# Fitting a helical minibinder to a DUF4403 protein

A phenylalanine sits in a loop of the target, just after a threonine, a serine and a leucine, so that greasy side chains and hydrogen-bonding groups lie side by side. Beyond this loop, the binding site spreads over strands and helices rich in hydrophobic residues. The target is a DUF4403 family protein from Salegentibacter, possibly a single domain of it.

Target sequence: MSNSLQDKISIRLPVKISFKVLDEALRNKLVGENIETEGKDGEVSTYATILDAALMKSEKEGYDLALDIKFKTLTSLFKNKEGRIFLHLAIEFDPEEQEIMVKDYKLEGKSNNWLMDKSLQAVANTFIYEKLKKRMKLDFSPHIEKQLREINQKLEEHIKPSEEISLSGYLENFRIVDVIPGESLFLISIEIEGFAIAELTKIPADKM

Starting binder sequence: DEEAIMEMLEEMEEIMYFILVILIVLMILAGGDPELREEVNEAFREFEEMEKEFEEEMEEVMEEMERERRRQ

In silico complex, binder last:
Amino acid sequence: MSNSLQDKISIRLPVKISFKVLDEALRNKLVGENIETEGKDGEVSTYATILDAALMKSEKEGYDLALDIKFKTLTSLFKNKEGRIFLHLAIEFDPEEQEIMVKDYKLEGKSNNWLMDKSLQAVANTFIYEKLKKRMKLDFSPHIEKQLREINQKLEEHIKPSEEISLSGYLENFRIVDVIPGESLFLISIEIEGFAIAELTKIPADKM
Amino acid sequence: DEEAIMEMLEEMEEIMYFILVILIVLMILAGGDPELREEVNEAFREFEEMEKEFEEEMEEVMEEMERERRRQ
């Protein structure tokens, strides 16, 4: 028995992720992207290009975030038509599955005629809509995992907060405890488990 | 009458545009999930067929209205 449960530690670490950081990541992923499909014979049909995207706090009651998306349609009927839409998202965190899910979403920027309302309702009630609400994820994990690897490298080399104290160990598991959207940031509480031990490497003669 | 037909065609065109916008949003939300992207791809293919049929219908209606004007 080389490991000891007596060395186990648990750290609750709050992480702030600003909407500015998320906005830059979103913009890098979406701007310039083509919305296209590939047919059975490898033909590509392009339906739109994303011109700009921004992420912000939603002002709609019951929603947490808004995506402001500008696009240009490229279909035969709507060739080179520029459009803008706001997509409001209600976020839910499932701690059991460790997933950030879209609980609900709402679109703005469409016409308010009766026929448009019926078409919206039909699309919103498709099985695609329900699957999308269930499967959308915000992926914070690669950045957290990178920080854990960097910390574990330092722990392997021993951290010395003072001349008298050496700290070693390793951090092995993390989980997200909660995800709280704020006005300009996400507050993410993570819990990290691992092993740690402090060693007193000397006692100054004059401090007793 | 001619005005009512043109208004109906415009409303149908607005509905098709809105459907296209919804499909664009769904593709963005599908992200990198191949199963979701394929489902949205099928909807885009159906939209493309609907768009072609609408353009053909609109062309036929416009030609019929021009023939009626010449008869009057």
């Amino acid at each position: 028995m080389s490991n000891s449960l007596q060395d186990k530690i648990s750290i609750r670490l709050p992480v702030k992720i600003s909407f500015k950081v998320l906005d830059e990541a979103l913009r890098n992923k979406l701007v310039g992207e083509n919305i296209e499909t590939e047919g059975k014979d490898g033909e590509v049909s392009t339906y739109a290009t994303i011109l700009d995207a921004a992420l912000m706090k939603s002002e709609k009651e019951g929603y947490d975030l808004a995506l402001d998306i500008k696009f240009k349609t490229l279909t035969s009927l709507f060739k080179n038509k520029e459009g803008r839409i706001f997509l409001h998202l209600a976020i839910e965190f499932d701690p059991e599955e460790q997933e950030i899910m879209v609980k609900d979403y709402k679109l703005e920027g469409k016409s308010n005629n009766w026929l448009m309302d019926k078409s919206l309702q039909a699309v919103a009630n498709t099985f695609i809509y329900e699957k999308l609400k269930k499967r959308m994820k915000l992926d914070f994990s690669p950045h957290i995992e990178k920080q854990l690897r960097e910390i574990n490298q330092k722990l392997e080399e021993h951290i010395k907060p003072s001349e008298e104290i050496s700290l070693s160990g390793y951090l092995e598991n993390f989980r997200i405890v909660d995800v709280i959207p704020g006005e300009s940031l996400f507050l993410i509480s993570i819990e990290i488990e691992g092993f740690a031990i402090a060693e007193l490497t000397k006692i100054p003669a004059d401090k007793m | 009458d001619e005005e009512a037909i043109m208004e109906m065609l415009e409303e149908m065109e607005e509905i098709m545009y809105f459907i296209l916008v919804i499909l664009i949003v769904l593709m963005i939300l599908a992200g990198g999930d191949p199963e979701l992207r394929e489902e949205v791809n099928e909807a885009f293919r159906e939209f493309e067929e609907m768009e072609k049929e609408f353009e053909e219908e609109m062309e036929e209606v416009m030609e019929e209205m021009e023939r009626e004007r010449r008869r009057q």

The binder is a 72-residue minibinder that meets the site with two helices. All structures and binding outcomes here are computed, and none is measured. Each step makes replacements in the working design, the best so far, and is compared with it.

## 1. What do methionine at 44 and arginine at 51 do?

F44M+E51R is predicted to weaken binding. In the binder's second helix, Phe44 rests against target Ile35, Thr37 and Tyr47, while Glu51 hydrogen-bonds to target Thr75, Ser76 and the Leu77 backbone. The variant cannot be placed reliably, so its contacts are unknown. Arginine is a poor stand-in for a hydrogen-bond acceptor, but losing the aromatic ring could also matter.

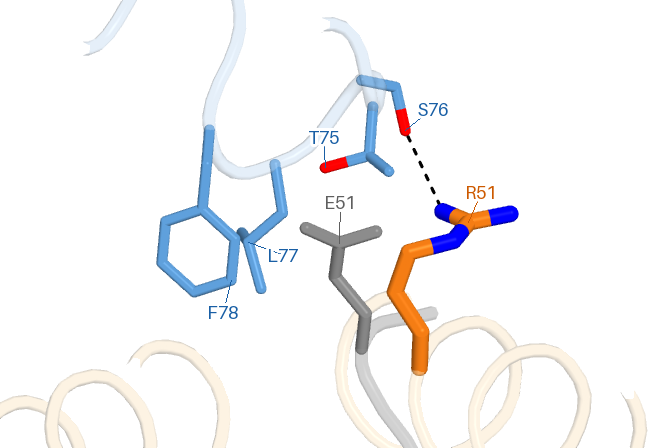
E51R beside target Thr75, Ser76, Leu77 and Phe78, with the old side chain gray, the new one orange and the target's residues blue. Only one of the repeated predictions is pictured each time, with dashes for its possible hydrogen bonds; the description keeps to bonds found in a majority of the models.

## 2. What happens when positions 17 and 55 become less polar?

Y17F+E55M leaves predicted binding about the same. In the first helix, Phe17 keeps the tyrosine's contacts with target Phe78 and Lys81, suggesting that the hydroxyl adds little. Met55 still touches target Ser76 and Leu77, though without the glutamate's hydrogen bonds, and binder Glu51 loses its bond to Ser76. The starting sequence remains the working design.

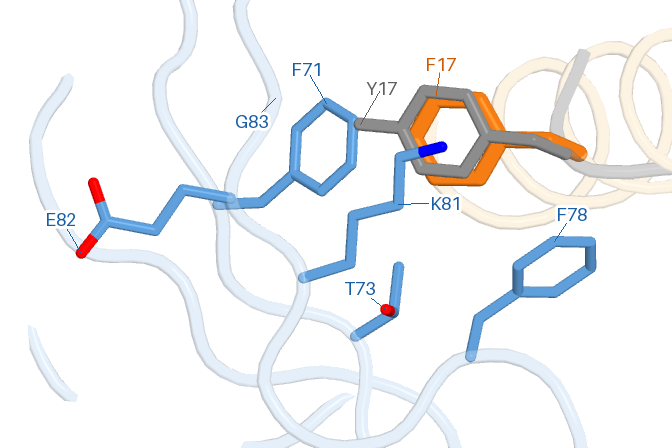
Y17F with target Phe71, Phe78 and Lys81.

## 3. How do threonine at 21 and alanine at 41 fare?

The prediction for V21T+N41A is essentially level. Threonine is shaped much like valine and lies against the same target residues, Phe71 and Ile85. Ala41 reaches target Thr37 as the asparagine did. With those contacts preserved and no advantage predicted, neither replacement is kept.

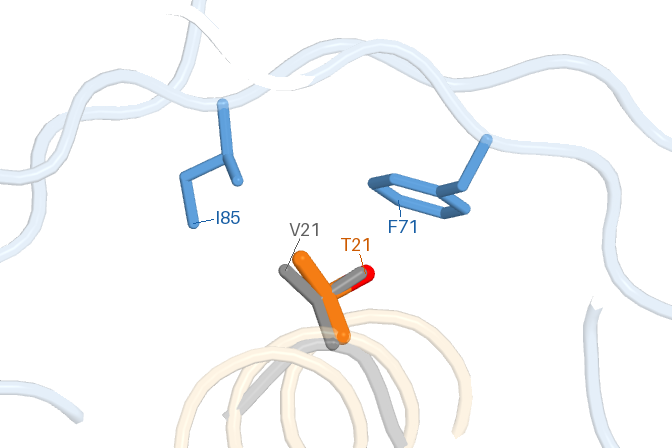
V21T with target Phe71 and Ile85.

## 4. What about tyrosines at 20 and 51?

L20Y+E51Y brings a large predicted loss. Binder Leu20 sits against target Thr73, Thr75 and Phe78, and Glu51 bonds to that same loop. No trustworthy arrangement emerges for the variant. Two bulky rings may crowd the loop, and tyrosine cannot reproduce a carboxylate's bonding, but the pair's effects cannot be separated.

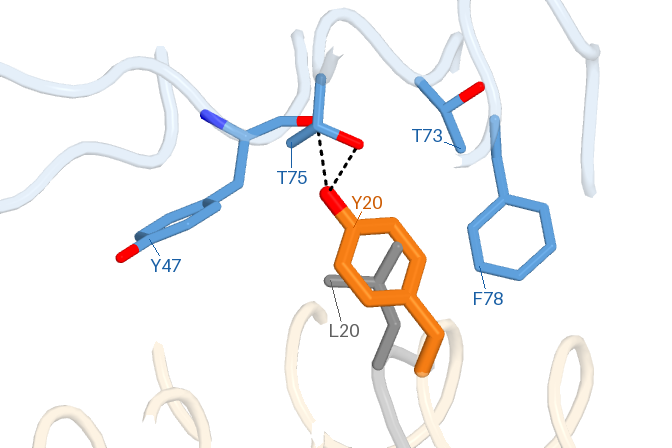
L20Y with target Tyr47, Thr73, Thr75 and Phe78.

## 5. What do charges at 18 and 25 do?

F18D+V25R comes out behind in the prediction. Binder Phe18 touches target Met116 and Leu120, whereas Asp18 meets Ser111 instead. Val25 fits against target Leu87 and Leu107; Arg25 gives up Leu87, keeps Leu107, reaches Ile85 and hydrogen-bonds to the Glu108 backbone. Placing charge among hydrophobic side chains plausibly costs more than that bond repays, though either replacement could be responsible.

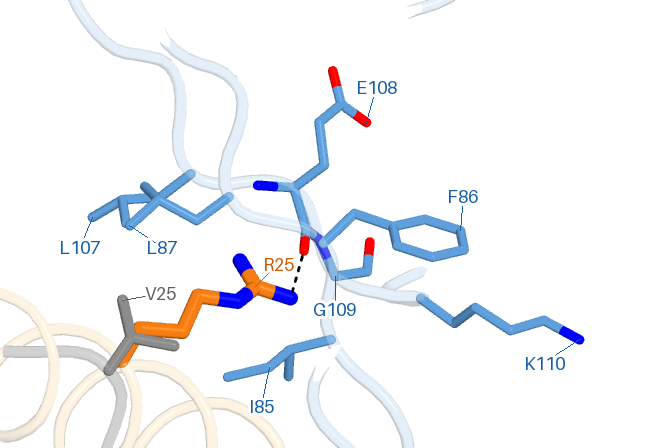
V25R with target Ile85, Leu87, Leu107 and Glu108.

## 6. How does lysine compare with isoleucine at 28?

I28K is predicted to impair binding. Binder Ile28 nestles among target Leu30, Ile50 and Ile69, and with lysine there the complex has no dependable geometry. This replacement stands alone, so the loss belongs to it. The likely reason is that these hydrocarbon side chains offer nothing to compensate a charge stripped of its water.

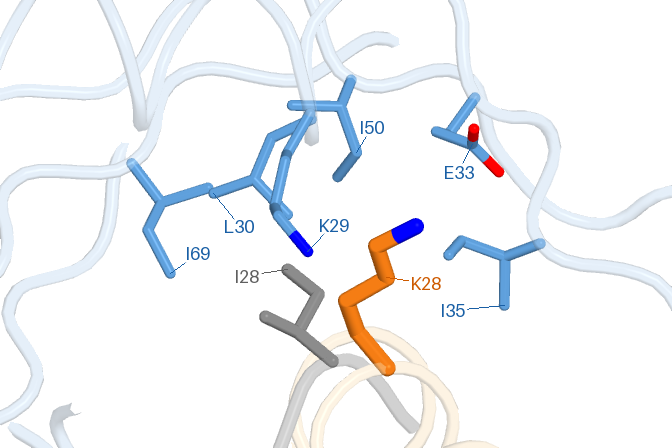
I28K with target Leu30, Ile50 and Ile69.

## 7. What changes when glutamates 14 and 35 are replaced?

E14A+E35R makes no real difference to predicted binding. Ala14 gives up a hydrogen bond to target Asn113 and only grazes Met116. Binder Glu35 just brushes target Arg135, and an arginine in its place brings like charges together. Both changes look unfavorable, though binder Leu26 gains contact with target Phe127. These glutamates seem to contribute little here, and the working design is unchanged.

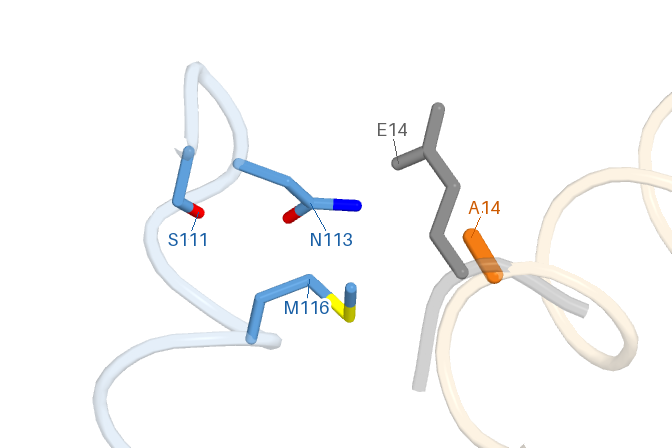
E14A with target Ser111, Asn113 and Met116.

## 8. What does asparagine do at 13?

With E13N, the prediction hardly moves. The shorter, neutral side chain leans on target Phe78 as the glutamate does, so this contact apparently needs no charge. Binder Ile28 also loses touch with target Leu30 and Ile50, with no evident penalty. The replacement is not carried forward.

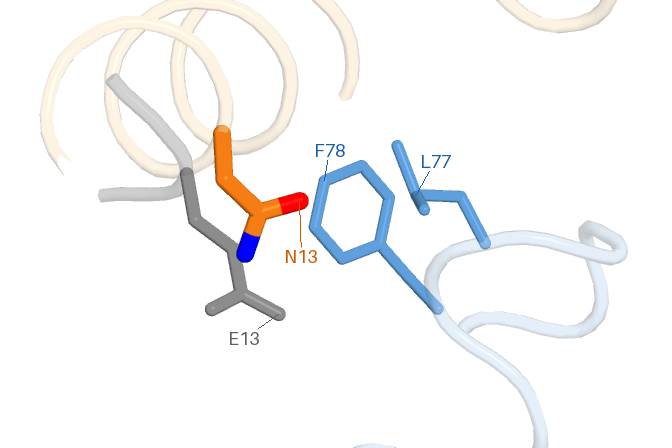
E13N with target Leu77 and Phe78.

## 9. What if positions 39 and 51 lose their charge?

E39L+E51Q yields neither a predicted gain nor a loss. Leu39 stays against target Lys131 but cannot form the glutamate's salt bridge. Gln51 preserves the hydrogen bonds to target Thr75, Ser76 and the Leu77 backbone. An amide of the same length evidently serves this loop without a negative charge. Both glutamates stay in the working design.

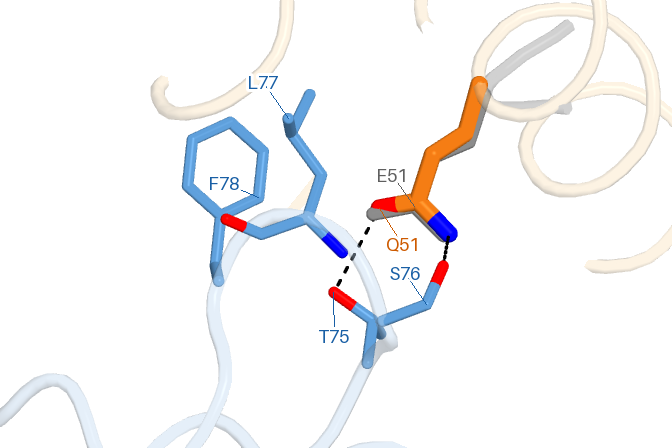
E51Q with target Thr75, Ser76, Leu77 and Phe78.

## 10. What does a shorter acid do at 51?

E51D gives a predicted loss. Aspartate keeps the charge but is one carbon shorter. It still bonds to target Ser76 and touches Leu77, while the hydrogen bonds to Thr75 and the Leu77 backbone disappear. In this design, the shorter side chain seems unable to engage the loop fully.

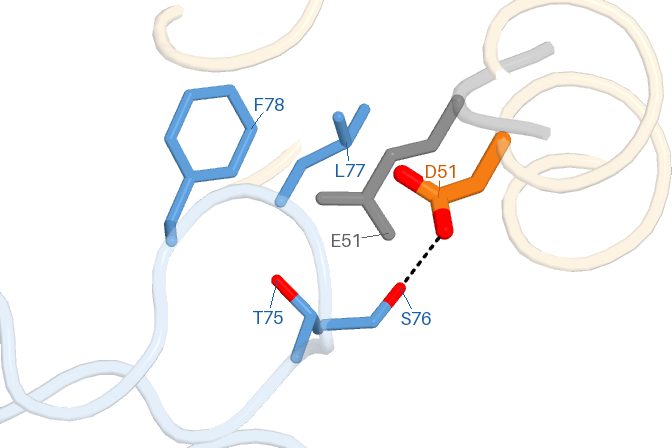
E51D with target Thr75, Ser76, Leu77 and Phe78.

## 11. How does serine compare with phenylalanine at 18?

F18S is predicted to strengthen binding. Ser18 keeps contact with target Met116 and lets go of Leu120, while binder Val21 now reaches Met116 as well. Removing the ring may let the first helix settle more comfortably against the target. Aspartate also removed that ring in step 5, but it carried a charge and came with V25R. F18S enters the working design.

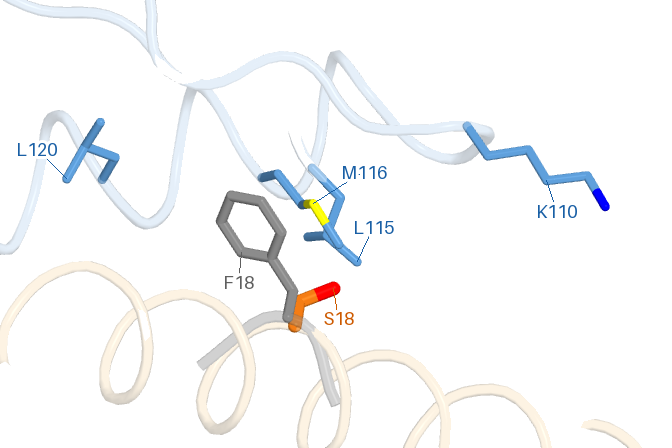
F18S with target Leu115, Met116 and Leu120.

## 12. What do glutamate at 15 and valine at 22 do?

I15E+I22V comes out ahead in the prediction. Glu15 touches target Leu115, as the isoleucine did. In the working design, binder Ile22 meets target Ser119, and the smaller valine adds Leu120 and Val123. A closer fit against that target helix could explain the result, although Glu15 may share the credit. Both replacements are carried forward.

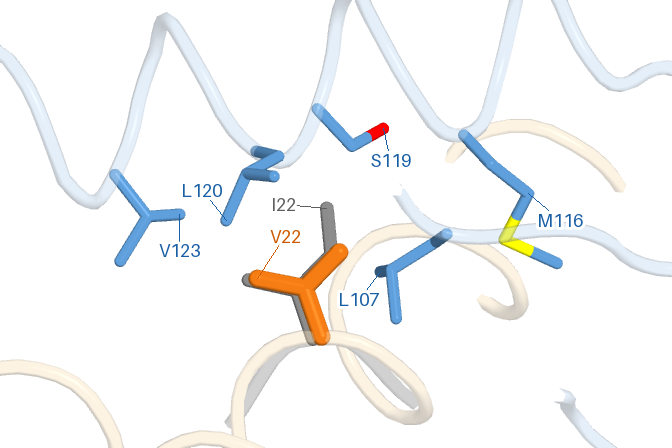
I22V with target Ser119, Leu120 and Val123.

## 13. What happens with isoleucine at 17?

For Y17I, the outcome is a predicted loss. Ile17 retains target Phe78 but trades Lys81 for Trp114. Some contacts form elsewhere, while binder Glu13 leaves target Phe78, and binder Glu15 and Ser18 leave target Leu115. Since phenylalanine was tolerated in step 2, a flat ring may span this spot better than a short, branched chain.

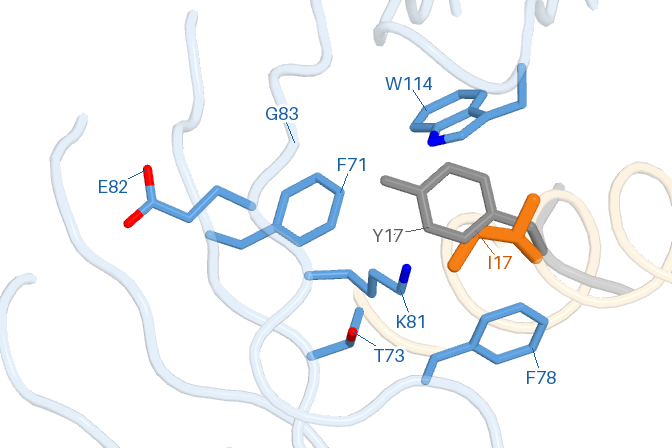
Y17I with target Phe78, Lys81 and Trp114.

## 14. How do glycine at 19 and tryptophan at 27 fare?

I19G+M27W is predicted to improve binding. Binder Ile19 only skims target Ser119 and Val123, and glycine makes no lasting contact. Trp27 keeps the methionine's contact with target Ile35 and extends to Glu33.

Nearby, target Trp114 now meets binder Tyr17 and Val21 and hydrogen-bonds to Ser18, while binder Glu15 and Ser18 leave target Leu115 and Ser18 also leaves Met116. The broader ring at 27 or this rearrangement could supply the benefit. The pair joins the working design.

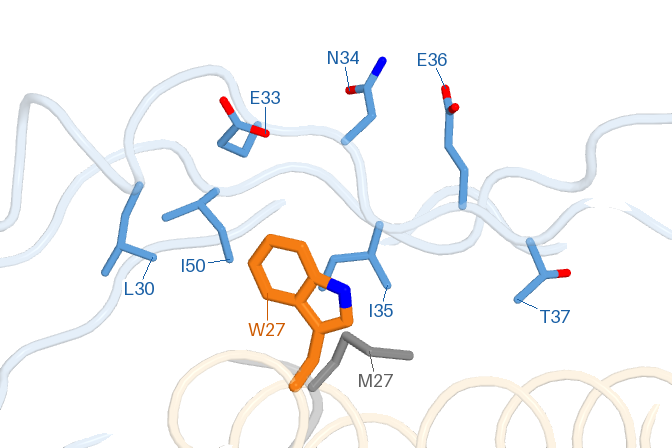
M27W with target Leu30, Glu33 and Ile35.

## 15. What does glutamate do at 29?

L29E falls behind in the prediction. Binder Leu29 lies among target Leu87, Tyr105 and Leu132, and glutamate keeps only Leu87. Binder Tyr17 and Ser18 also lose their hold on target Trp114, and Val22 loses target Val123. A carboxylate probably suits this hydrophobic pocket poorly, with effects that spread along the helix.

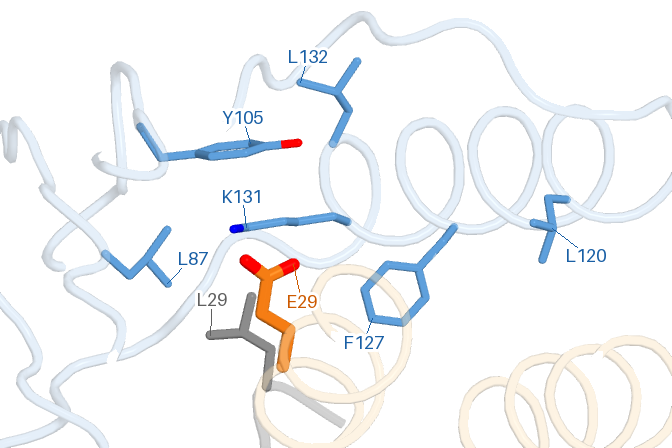
L29E with target Leu87, Tyr105 and Leu132.

## 16. How does aspartate at 51 behave in this background?

This time E51D leaves predicted binding roughly unchanged. Asp51 hydrogen-bonds to target Thr75 and the backbones of Ser76 and Leu77, while binder Phe47 and Glu55 gain contacts with Thr75 and Ser76, respectively. Compared with step 10, the loop is more fully engaged, which may explain why the same replacement is tolerated. Glu51 stays.

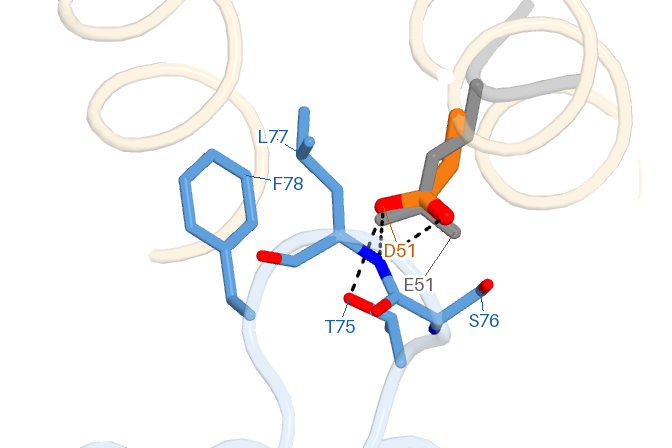
E51D with target Thr75, Ser76, Leu77 and Phe78.

## The resulting design

The best design overall comes from step 14 and carries I15E+F18S+I19G+I22V+M27W, all in the first helix. It comes out far ahead of the start in the prediction, and its interface is modelled with confidence.

Final sequence: DEEAIMEMLEEMEEEMYSGLVVLIVLWILAGGDPELREEVNEAFREFEEMEKEFEEEMEEVMEEMERERRRQ

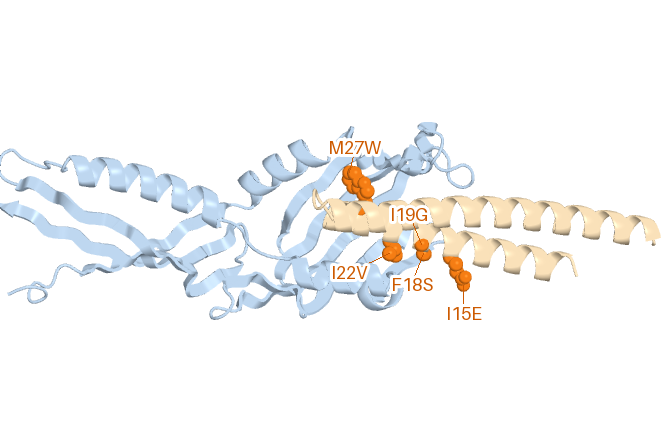
The whole final complex, with the target pale blue, the binder pale orange and side chains that differ from the start as orange spheres.

## What this target wants from a binder

The predictions favor a hydrophobic face on the first helix. Binder Leu20, Val21, Ile24, Val25, Leu26, Ile28 and Leu29 cover a surface that includes target Phe71, Ile85, Leu87, Leu107 and Leu132. Avoid charge at 28 and 29, where single replacements give predicted losses, and probably at 25.

Around this core, they favor an aromatic ring at 17, beside target Phe78, and a small serine at 18, near target Trp114. Glu15, Gly19, Val22 and Trp27 belong to favorable pairs, so their individual worth is unresolved.

On the second helix, the predictions favor a side chain at 51 that hydrogen-bonds to the target's Thr75–Leu77 loop. Glutamate works throughout, glutamine appears comparable, and aspartate depends on the background. Arginine and tyrosine there are best treated warily, though each was tried only in a pair. Phe44 is worth keeping against target Tyr47, while the polar contacts at 14, 39 and 55 look more negotiable.